# Fitting a nanobody to the helices of a WXG100 protein

How does a binder grip a surface that is largely comfortable in water? Our target, a WXG100 family type VII secretion target from Clostridia, presents helices on which amides, hydroxyls and charges of both signs mingle with a few hydrophobic side chains. Covering a polar group strips away its water, and the binder has to repay that cost.

Target sequence: MPGVSVESAAVESAISLCRQSIQQFNKASDDLNRKFQAAGTSWKDSKYQQLGGIVNECTRALSNPIKQLEECMTSLNALHKAIVEYEQTRVK

Starting nanobody: DVQLVESGGGLVQPGGSLRLSCAASGRTVSDYAMGWFRQAPGKEREFVVAINWQGRALDAVSLEGRFTISRDNAKNTVYLQINSLRPEDTAVYYCASLETKYGVIRILSSSYDYWGQGTLVTVSS

Predicted structure:
């Protein structure tokens, strides 16, 4: 059956995993920010401000792996496009 | 030389709506987290809403969903839609951008590297 290769399927799977991982990191960061904000509706002292600094450092740390996954996805999408174009030139 | 220029502030009545604009130059807004902050007289600058490079938004819980961020990539501009305006929304509104490409949304103003000069919104009571 022409049109699908092991290489094309593997690249599609890798792209899907990168996208899923990015979504999970963004969700975790957003959830942490939301819970911190919700605590602040009744908690307003200097200890809450200290917690805000810690939350900020945690969310800052998540930006680097997300950036790396975005760059990886960009490369994988380019590779997938090249594979698909190669497969199309083989089909008569 | 990143520049952010806010506009659209003014005097509005309670219950009204207003849309603020933040025109950016020196960077592509769709590559960065962009945020809106505000500062009422005598208060610290507070988080309002932000949008990341993927279009995912996070708003301040205390503002009860009345503030919506959007962007127009062709105009390299970010917007703040303010609905159901209240007198306590009176503040200078600031647009801000993170330095880190593809960064997650940050809710502390100290995390943002570039700022506009602000636009004043006054809600008369």
């Amino acid at each position: 059956m022409p049109g699908v290769s092991v290489e094309s399927a593997a690249v599609e799977s890798a792209i899907s995993l990168c996208r899923q991982s990015i979504q999970q990191f963004n969700k975790a960061s957003d959830d942490l920010n939301r819970k911190f904000q919700a605590a602040g509706t009744s908690w307003k002292d200097s200890k809450y401000q200290q917690l805000g600094g810690i939350v900020n450092e945690c969310t800052r740390a998540l930006s680097n792996p997300i950036k790396q996954l975005e760059e990886c996805m960009t490369s994988l999408n380019a590779l997938h496009k090249a594979i698909v174009e190669y497969e199309q030139t083989r089909v008569k | 030389d990143v520049q952010l220029v806010e506009s659209g502030g003014g005097l509005v009545q309670p219950g009204g709506s207003l849309r603020l604009s933040c025109a950016a130059s020196g960077r592509t807004v769709s590559d960065y987290a962009m945020g809106w902050f505000r500062q009422a007289p005598g208060k610290e600058r507070e988080f309002v809403v932000a949008i990341n490079w993927q279009g995912r938004a996070l708003d301040a819980v205390s503002l009860e969903g009345r503030f919506t961020i959007s962007r127009d990539n062709a105009k390299n501009t970010v917007y703040l839609q303010i609905n159901s305006l209240r007198p306590e929304d009176t503040a200078v509104y600031y647009c801000a951008s993170l330095e880190t490409k593809y960064g997650v949304i940050r809710i502390l103003s100290s995390s943002y590297d570039y700022w506009g000069q602000g636009t004043l919104v006054t809600v008369s009571s």

Residues are numbered sequentially along each chain, not by an antibody scheme. All structures and changes in binding here are computed predictions, not experimental observations. Each design makes a substitution in the parent, the best nanobody so far, and replaces it only by ranking better.

## 1. R106Q

Arg106, in the binder's CDR3 loop, hydrogen-bonds to target Asn56 and lies against Thr59 and Arg60. What happens when neutral glutamine takes its place?

Result: The design is predicted to bind better and becomes the parent. Gln106 still meets target Thr59 and Arg60, now with a hydrogen bond to Thr59. The likely benefit is relief from repulsion between neighboring arginines.

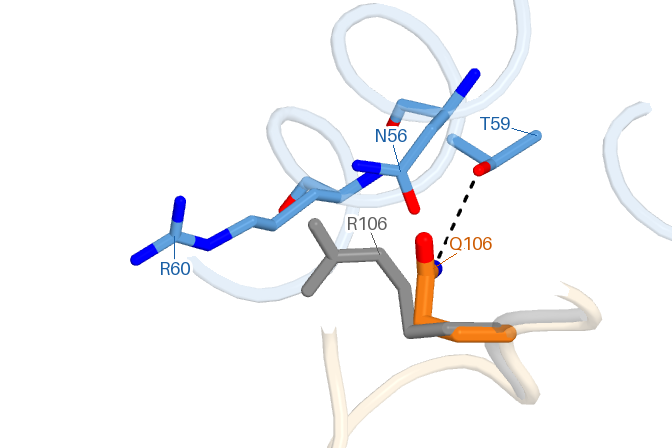
R106Q, with the old side chain in gray, the new one in orange, and target Asn56, Thr59 and Arg60 in blue. Dashes in these pictures mark polar contacts in a single prediction; a bond that most other predictions lack is treated as absent in the text.

## 2. S111K

Further along CDR3, Ser111 hydrogen-bonds to target Asn56. How does a long, positively charged lysine fare here?

Result: Predicted binding is weaker. Lys111 touches target Asn56 without the hydrogen bond and brings its charge near Arg60. Either change could be responsible.

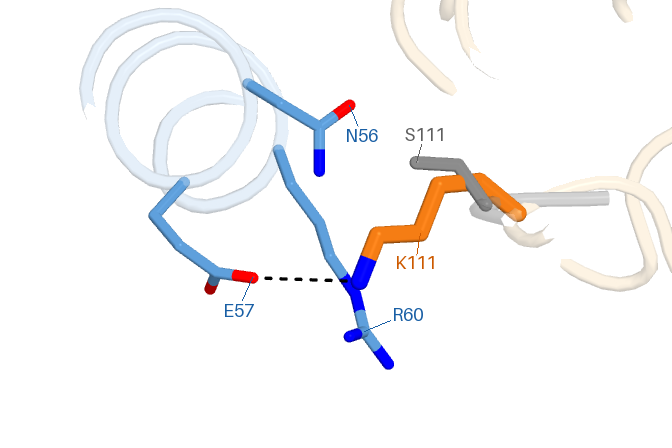
S111K beside target Asn56, Glu57 and Arg60.

## 3. A33F

The binder's Ala33, in CDR1, makes no lasting contact with the target. What should we expect from phenylalanine?

Result: This design ranks better, and Phe33 is carried forward. The ring has no lasting target contact either, but the interface shifts. Binder Leu58, Val61 and Tyr102 gain contacts with target Asp30, Arg34 and Ser63, respectively, while binder Trp53 loses packing against Ile22 and Ile66 and its hydrogen bond to Glu70. The effect may be indirect; the contacts do not settle it.

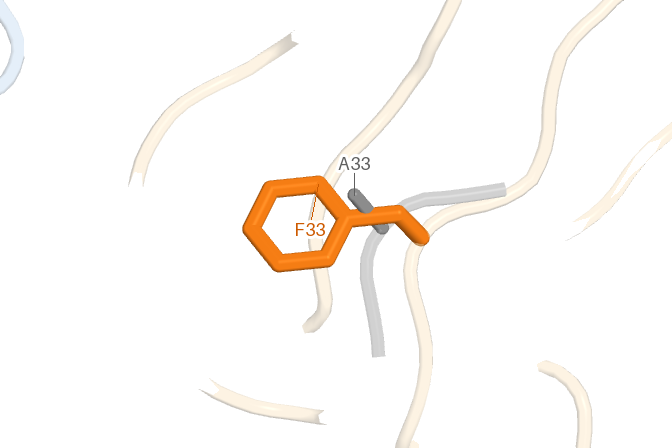
A33F, with no target residue near enough to draw.

## 4. V104A

Val104 of CDR3 nestles among target Asn26, Ser29, Thr59 and Leu62. What does trimming it to alanine do?

Result: The substitution is predicted to diminish binding. Ala104 gains a backbone hydrogen bond to target Ser63 but packs against Thr59 alone. Valine's branches probably fill space between the helices that a methyl group cannot.

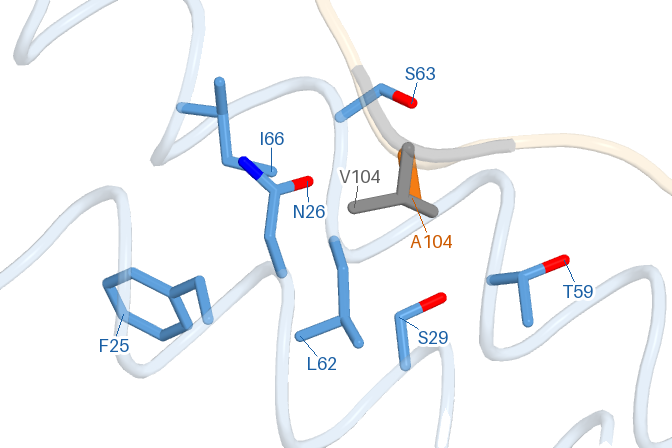
V104A among target residues including Asn26, Ser29, Thr59 and Leu62.

## 5. D59T

The binder's Asp59, in CDR2, only grazes target Gln37. Does exchanging it for uncharged threonine matter?

Result: Predicted binding is about the same, so the parent stays. The threonine has no persistent target partner, which suggests a peripheral position. A new salt bridge from binder Glu64 to target Arg34 brings no evident net gain.

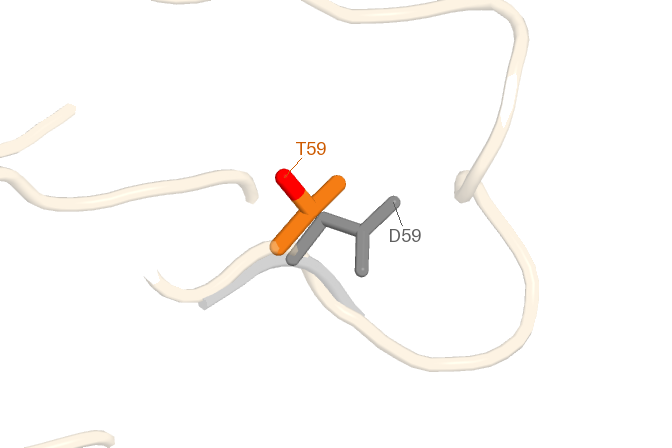
D59T, with no target residue close enough to show.

## 6. Q106L

The binder's Gln106 rests against target Thr59 and Arg60, hydrogen-bonding to both the side chain and backbone of Thr59. What follows from leucine, whose side chain is purely hydrocarbon?

Result: The design ranks about level with the parent, and Gln106 remains. Leu106 keeps the packing without the hydrogen bonds. Perhaps those bonds do little more than repay the cost of shedding water.

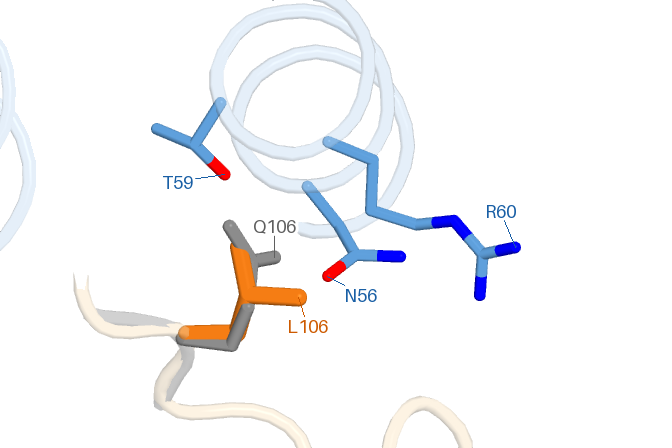
Q106L beside target Asn56, Thr59 and Arg60.

## 7. S111G

Return to binder Ser111 and its hydrogen bond with target Asn56. What if glycine removes the side chain altogether?

Result: The nanobody is predicted to bind worse. The backbone of Gly111 bonds to target Arg60, but the link to Asn56 is gone. Lysine loses that link too, suggesting that serine's small hydroxyl is useful here.

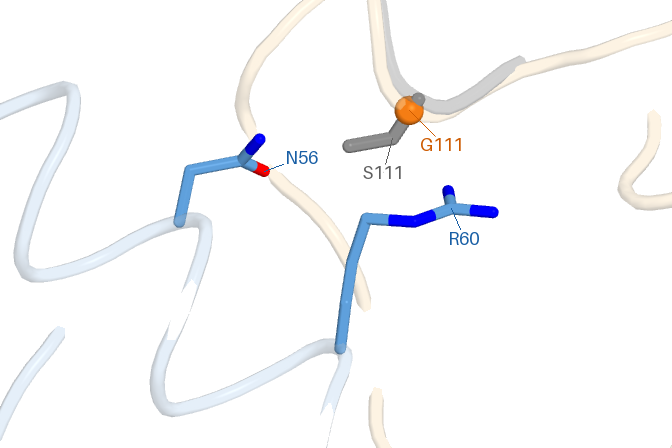
S111G with target Asn56 and Arg60.

## 8. Y102M

Tyr102 in CDR3 lies against target Lys67 and Glu70, and its backbone hydrogen-bonds to Ser63. How does flexible methionine compare with the ring?

Result: Predicted binding is far weaker. The variant cannot be placed reliably on the target, so its contacts offer no explanation. Possibly the flat ring provides support that a flexible chain lacks.

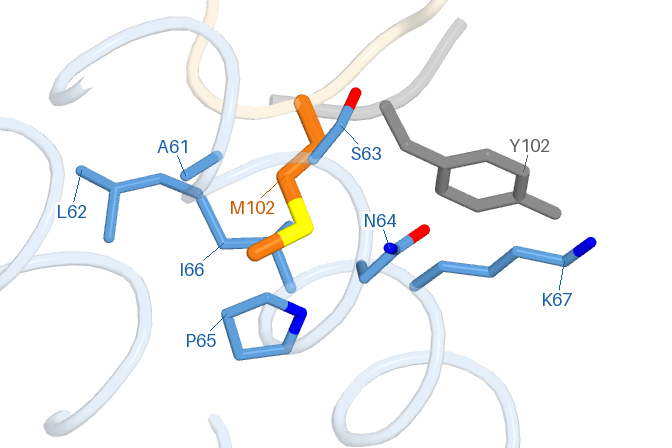
Y102M laid onto the parent's pose, near target residues including Ser63, Ile66 and Lys67.

## 9. Y102A

Take the same binder tyrosine, with its contacts to target Ser63, Lys67 and Glu70. Where does alanine leave us?

Result: The design ranks worse. Ala102 retains the backbone bond to target Ser63 and touches Lys67, but no longer reaches Glu70. Both replacements point to a role for the ring, though the contacts do not explain why methionine costs more.

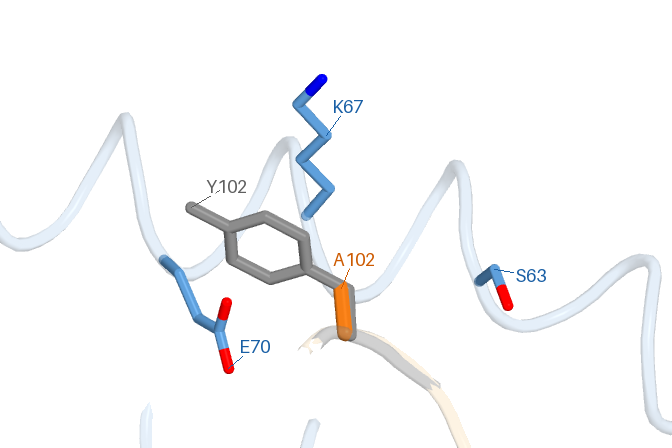
Y102A with target Ser63, Lys67 and Glu70.

## 10. I107N

Ile107 of CDR3 sits against target Asn33, Phe36 and Gln37. With both amides and an aromatic ring nearby, how will asparagine do?

Result: It is predicted to diminish binding greatly, and no dependable pose emerges. The parent's structure suggests that this patch needs nonpolar cover for target Phe36, despite the flanking amides.

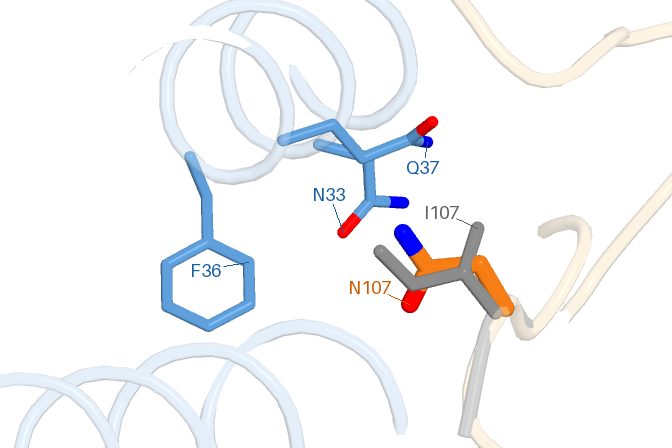
I107N with target Asn33, Phe36 and Gln37.

## 11. Q106R

Binder Gln106 bonds to target Thr59 and leans on Arg60. Now that the parent carries Phe33, what does restoring arginine do?

Result: The reversal ranks worse. Arg106 keeps the packing, loses the hydrogen bonds and again puts positive charge beside target Arg60. Since leucine is tolerated without those bonds, repulsion is the likelier cause.

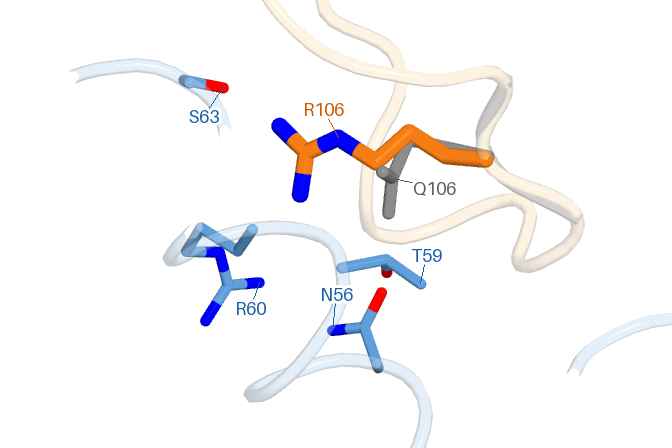
Q106R near target Asn56, Thr59, Arg60 and Ser63.

## 12. G103M

Gly103 in CDR3 just brushes target Asn26, Leu62, Ser63 and Ile66. What comes of giving it a methionine side chain?

Result: Predicted binding is weaker. Met103 contacts target Arg60 and Ser63, and binder Trp53 regains its earlier contacts, but binder Tyr102 and Gln106 lose hydrogen bonds to Ser63 and the Thr59 backbone, respectively. The added bulk seems to unsettle the loop.

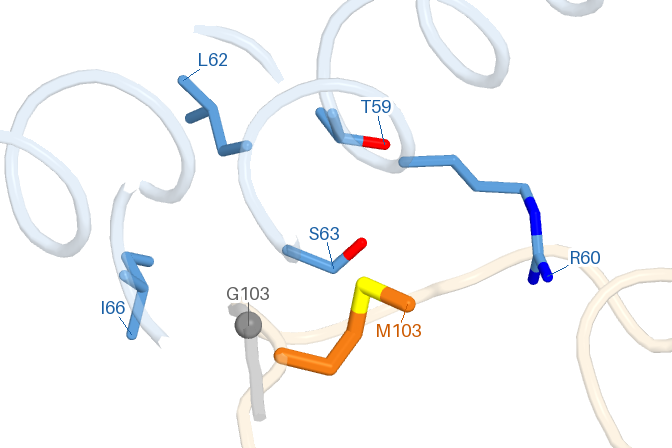
G103M among target Thr59, Arg60, Leu62, Ser63 and Ile66.

## 13. L108F

Leu108 of CDR3 touches target Asn56. How does the interface respond to the larger, flatter phenylalanine?

Result: The substitution is predicted to boost binding and joins the parent. Phe108 keeps contact with target Asn56 and also reaches Phe36, Gly52 and Val55. Because glycine has no side chain, it plausibly leaves a hollow where the ring can settle beside hydrophobic neighbors.

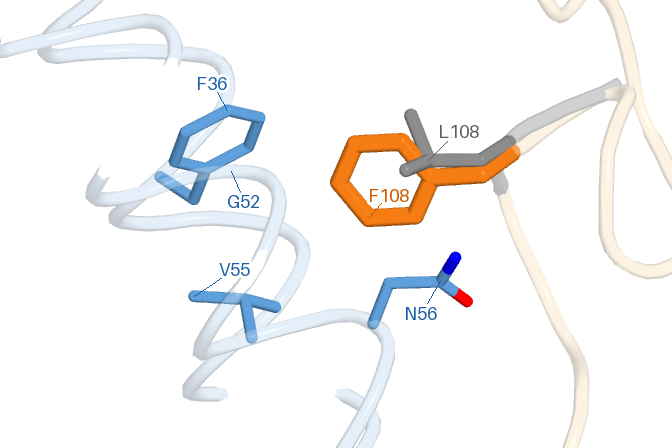
L108F with target Phe36, Gly52, Val55 and Asn56.

## 14. G103D

Binder Gly103 makes only glancing contacts, including one with target Ser63. What about aspartate, which is short, charged and able to accept hydrogen bonds?

Result: This design ranks far worse. Asp103 does touch and hydrogen-bond to target Ser63, while binder Val61 loses contact with Arg34. Confining a charge and giving up glycine's flexibility probably cost more than the bond returns.

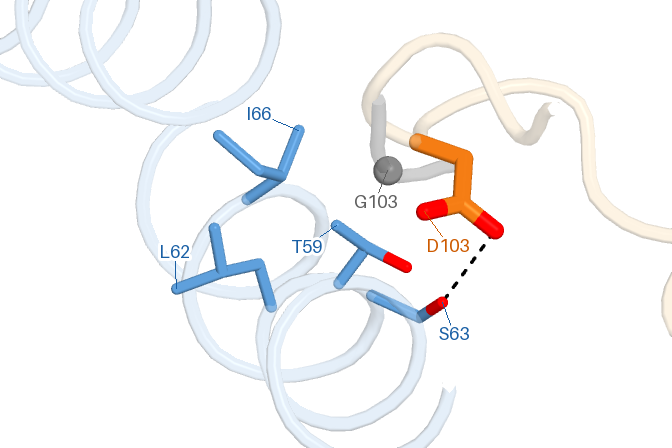
G103D beside target Thr59, Leu62, Ser63 and Ile66.

## 15. V104D

Binder Val104 is surrounded by target Asn26, Ser29, Thr59 and Leu62, most of them polar. How does aspartate suit that company?

Result: The nanobody is predicted to bind far worse. Asp104 stays against target Asn26 and hydrogen-bonds to Ser29, but loses Thr59 and Leu62. Together with alanine's outcome, this suggests a need for nonpolar bulk, with an extra penalty for burying charge.

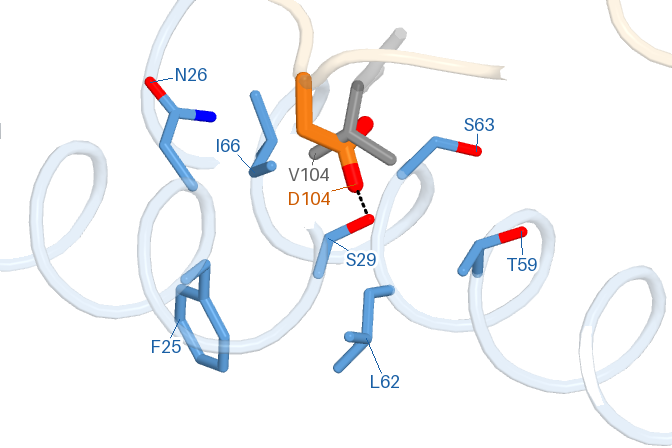
V104D among target residues including Asn26, Ser29, Thr59 and Leu62.

## 16. S110N

In the current parent, Ser110 of CDR3 hydrogen-bonds to target Asn56. Does it matter if an amide replaces the hydroxyl?

Result: Predicted binding is essentially unchanged, and serine stays. Asn110 bonds to the same partner, so either polar group appears adequate.

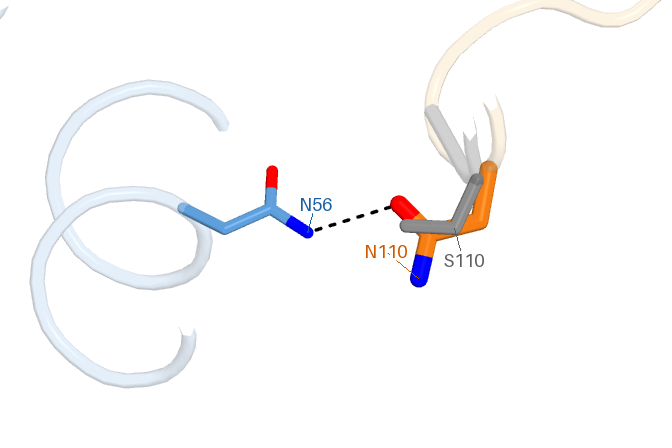
S110N beside target Asn56.

## 17. G103V

Consider binder Gly103 again, skimming target Asn26, Leu62, Ser63 and Ile66. What does compact, uncharged valine do?

Result: Predicted binding is much weaker. Val103 only grazes target Ser29 and Thr59, and binder Gln106 loses a hydrogen bond to Thr59. With flexible, charged and branched replacements all ranking worse, the loop probably depends on glycine's small size or backbone freedom.

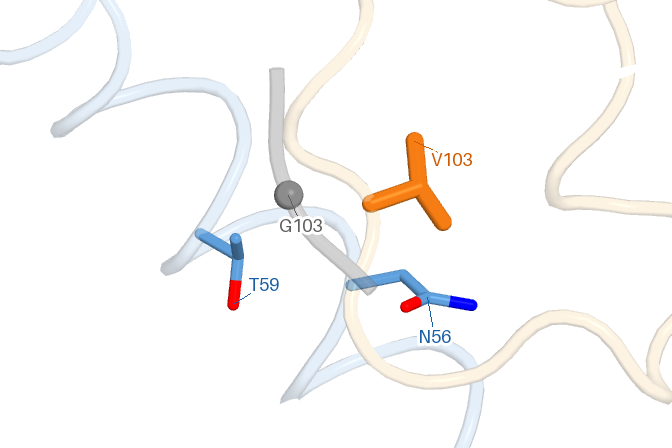
G103V with the parent laid onto the new pose, near target Asn56 and Thr59.

## What does this target want from a binder?

The best design overall is A33F/R106Q/L108F, which is predicted to bind far better than the starting nanobody.

Final sequence: DVQLVESGGGLVQPGGSLRLSCAASGRTVSDYFMGWFRQAPGKEREFVVAINWQGRALDAVSLEGRFTISRDNAKNTVYLQINSLRPEDTAVYYCASLETKYGVIQIFSSSYDYWGQGTLVTVSS

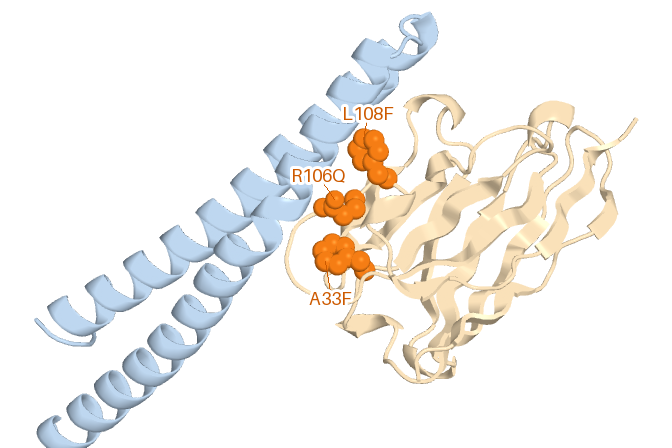
The final complex, with the target pale blue, the binder pale orange and the substituted side chains as orange spheres.

CDR3 carries most of the modelled interface. The predictions favor tyrosine at binder position 102 against target Lys67 and Glu70, glycine at 103, and nonpolar branches at 104 and 107, facing target Leu62 and Phe36. They also favor an aromatic ring at binder position 108, reaching target Phe36, Gly52 and Val55. Binder position 106 does best uncharged, while 111 prefers serine and 110 accepts serine or asparagine, both bonding to target Asn56.

Outside that loop, binder Phe33 is favored without steady contact of its own. Binder Trp53, Arg56, Leu58 and Val61 complete the interface, but their preferences are untested.

The predictions argue against positive charge near target Arg60, added side chains at binder position 103, shrinking 102 or 104, and polar replacements at 104 or 107. Even on this polar surface, they tend to reward close nonpolar fit more than an added hydrogen bond.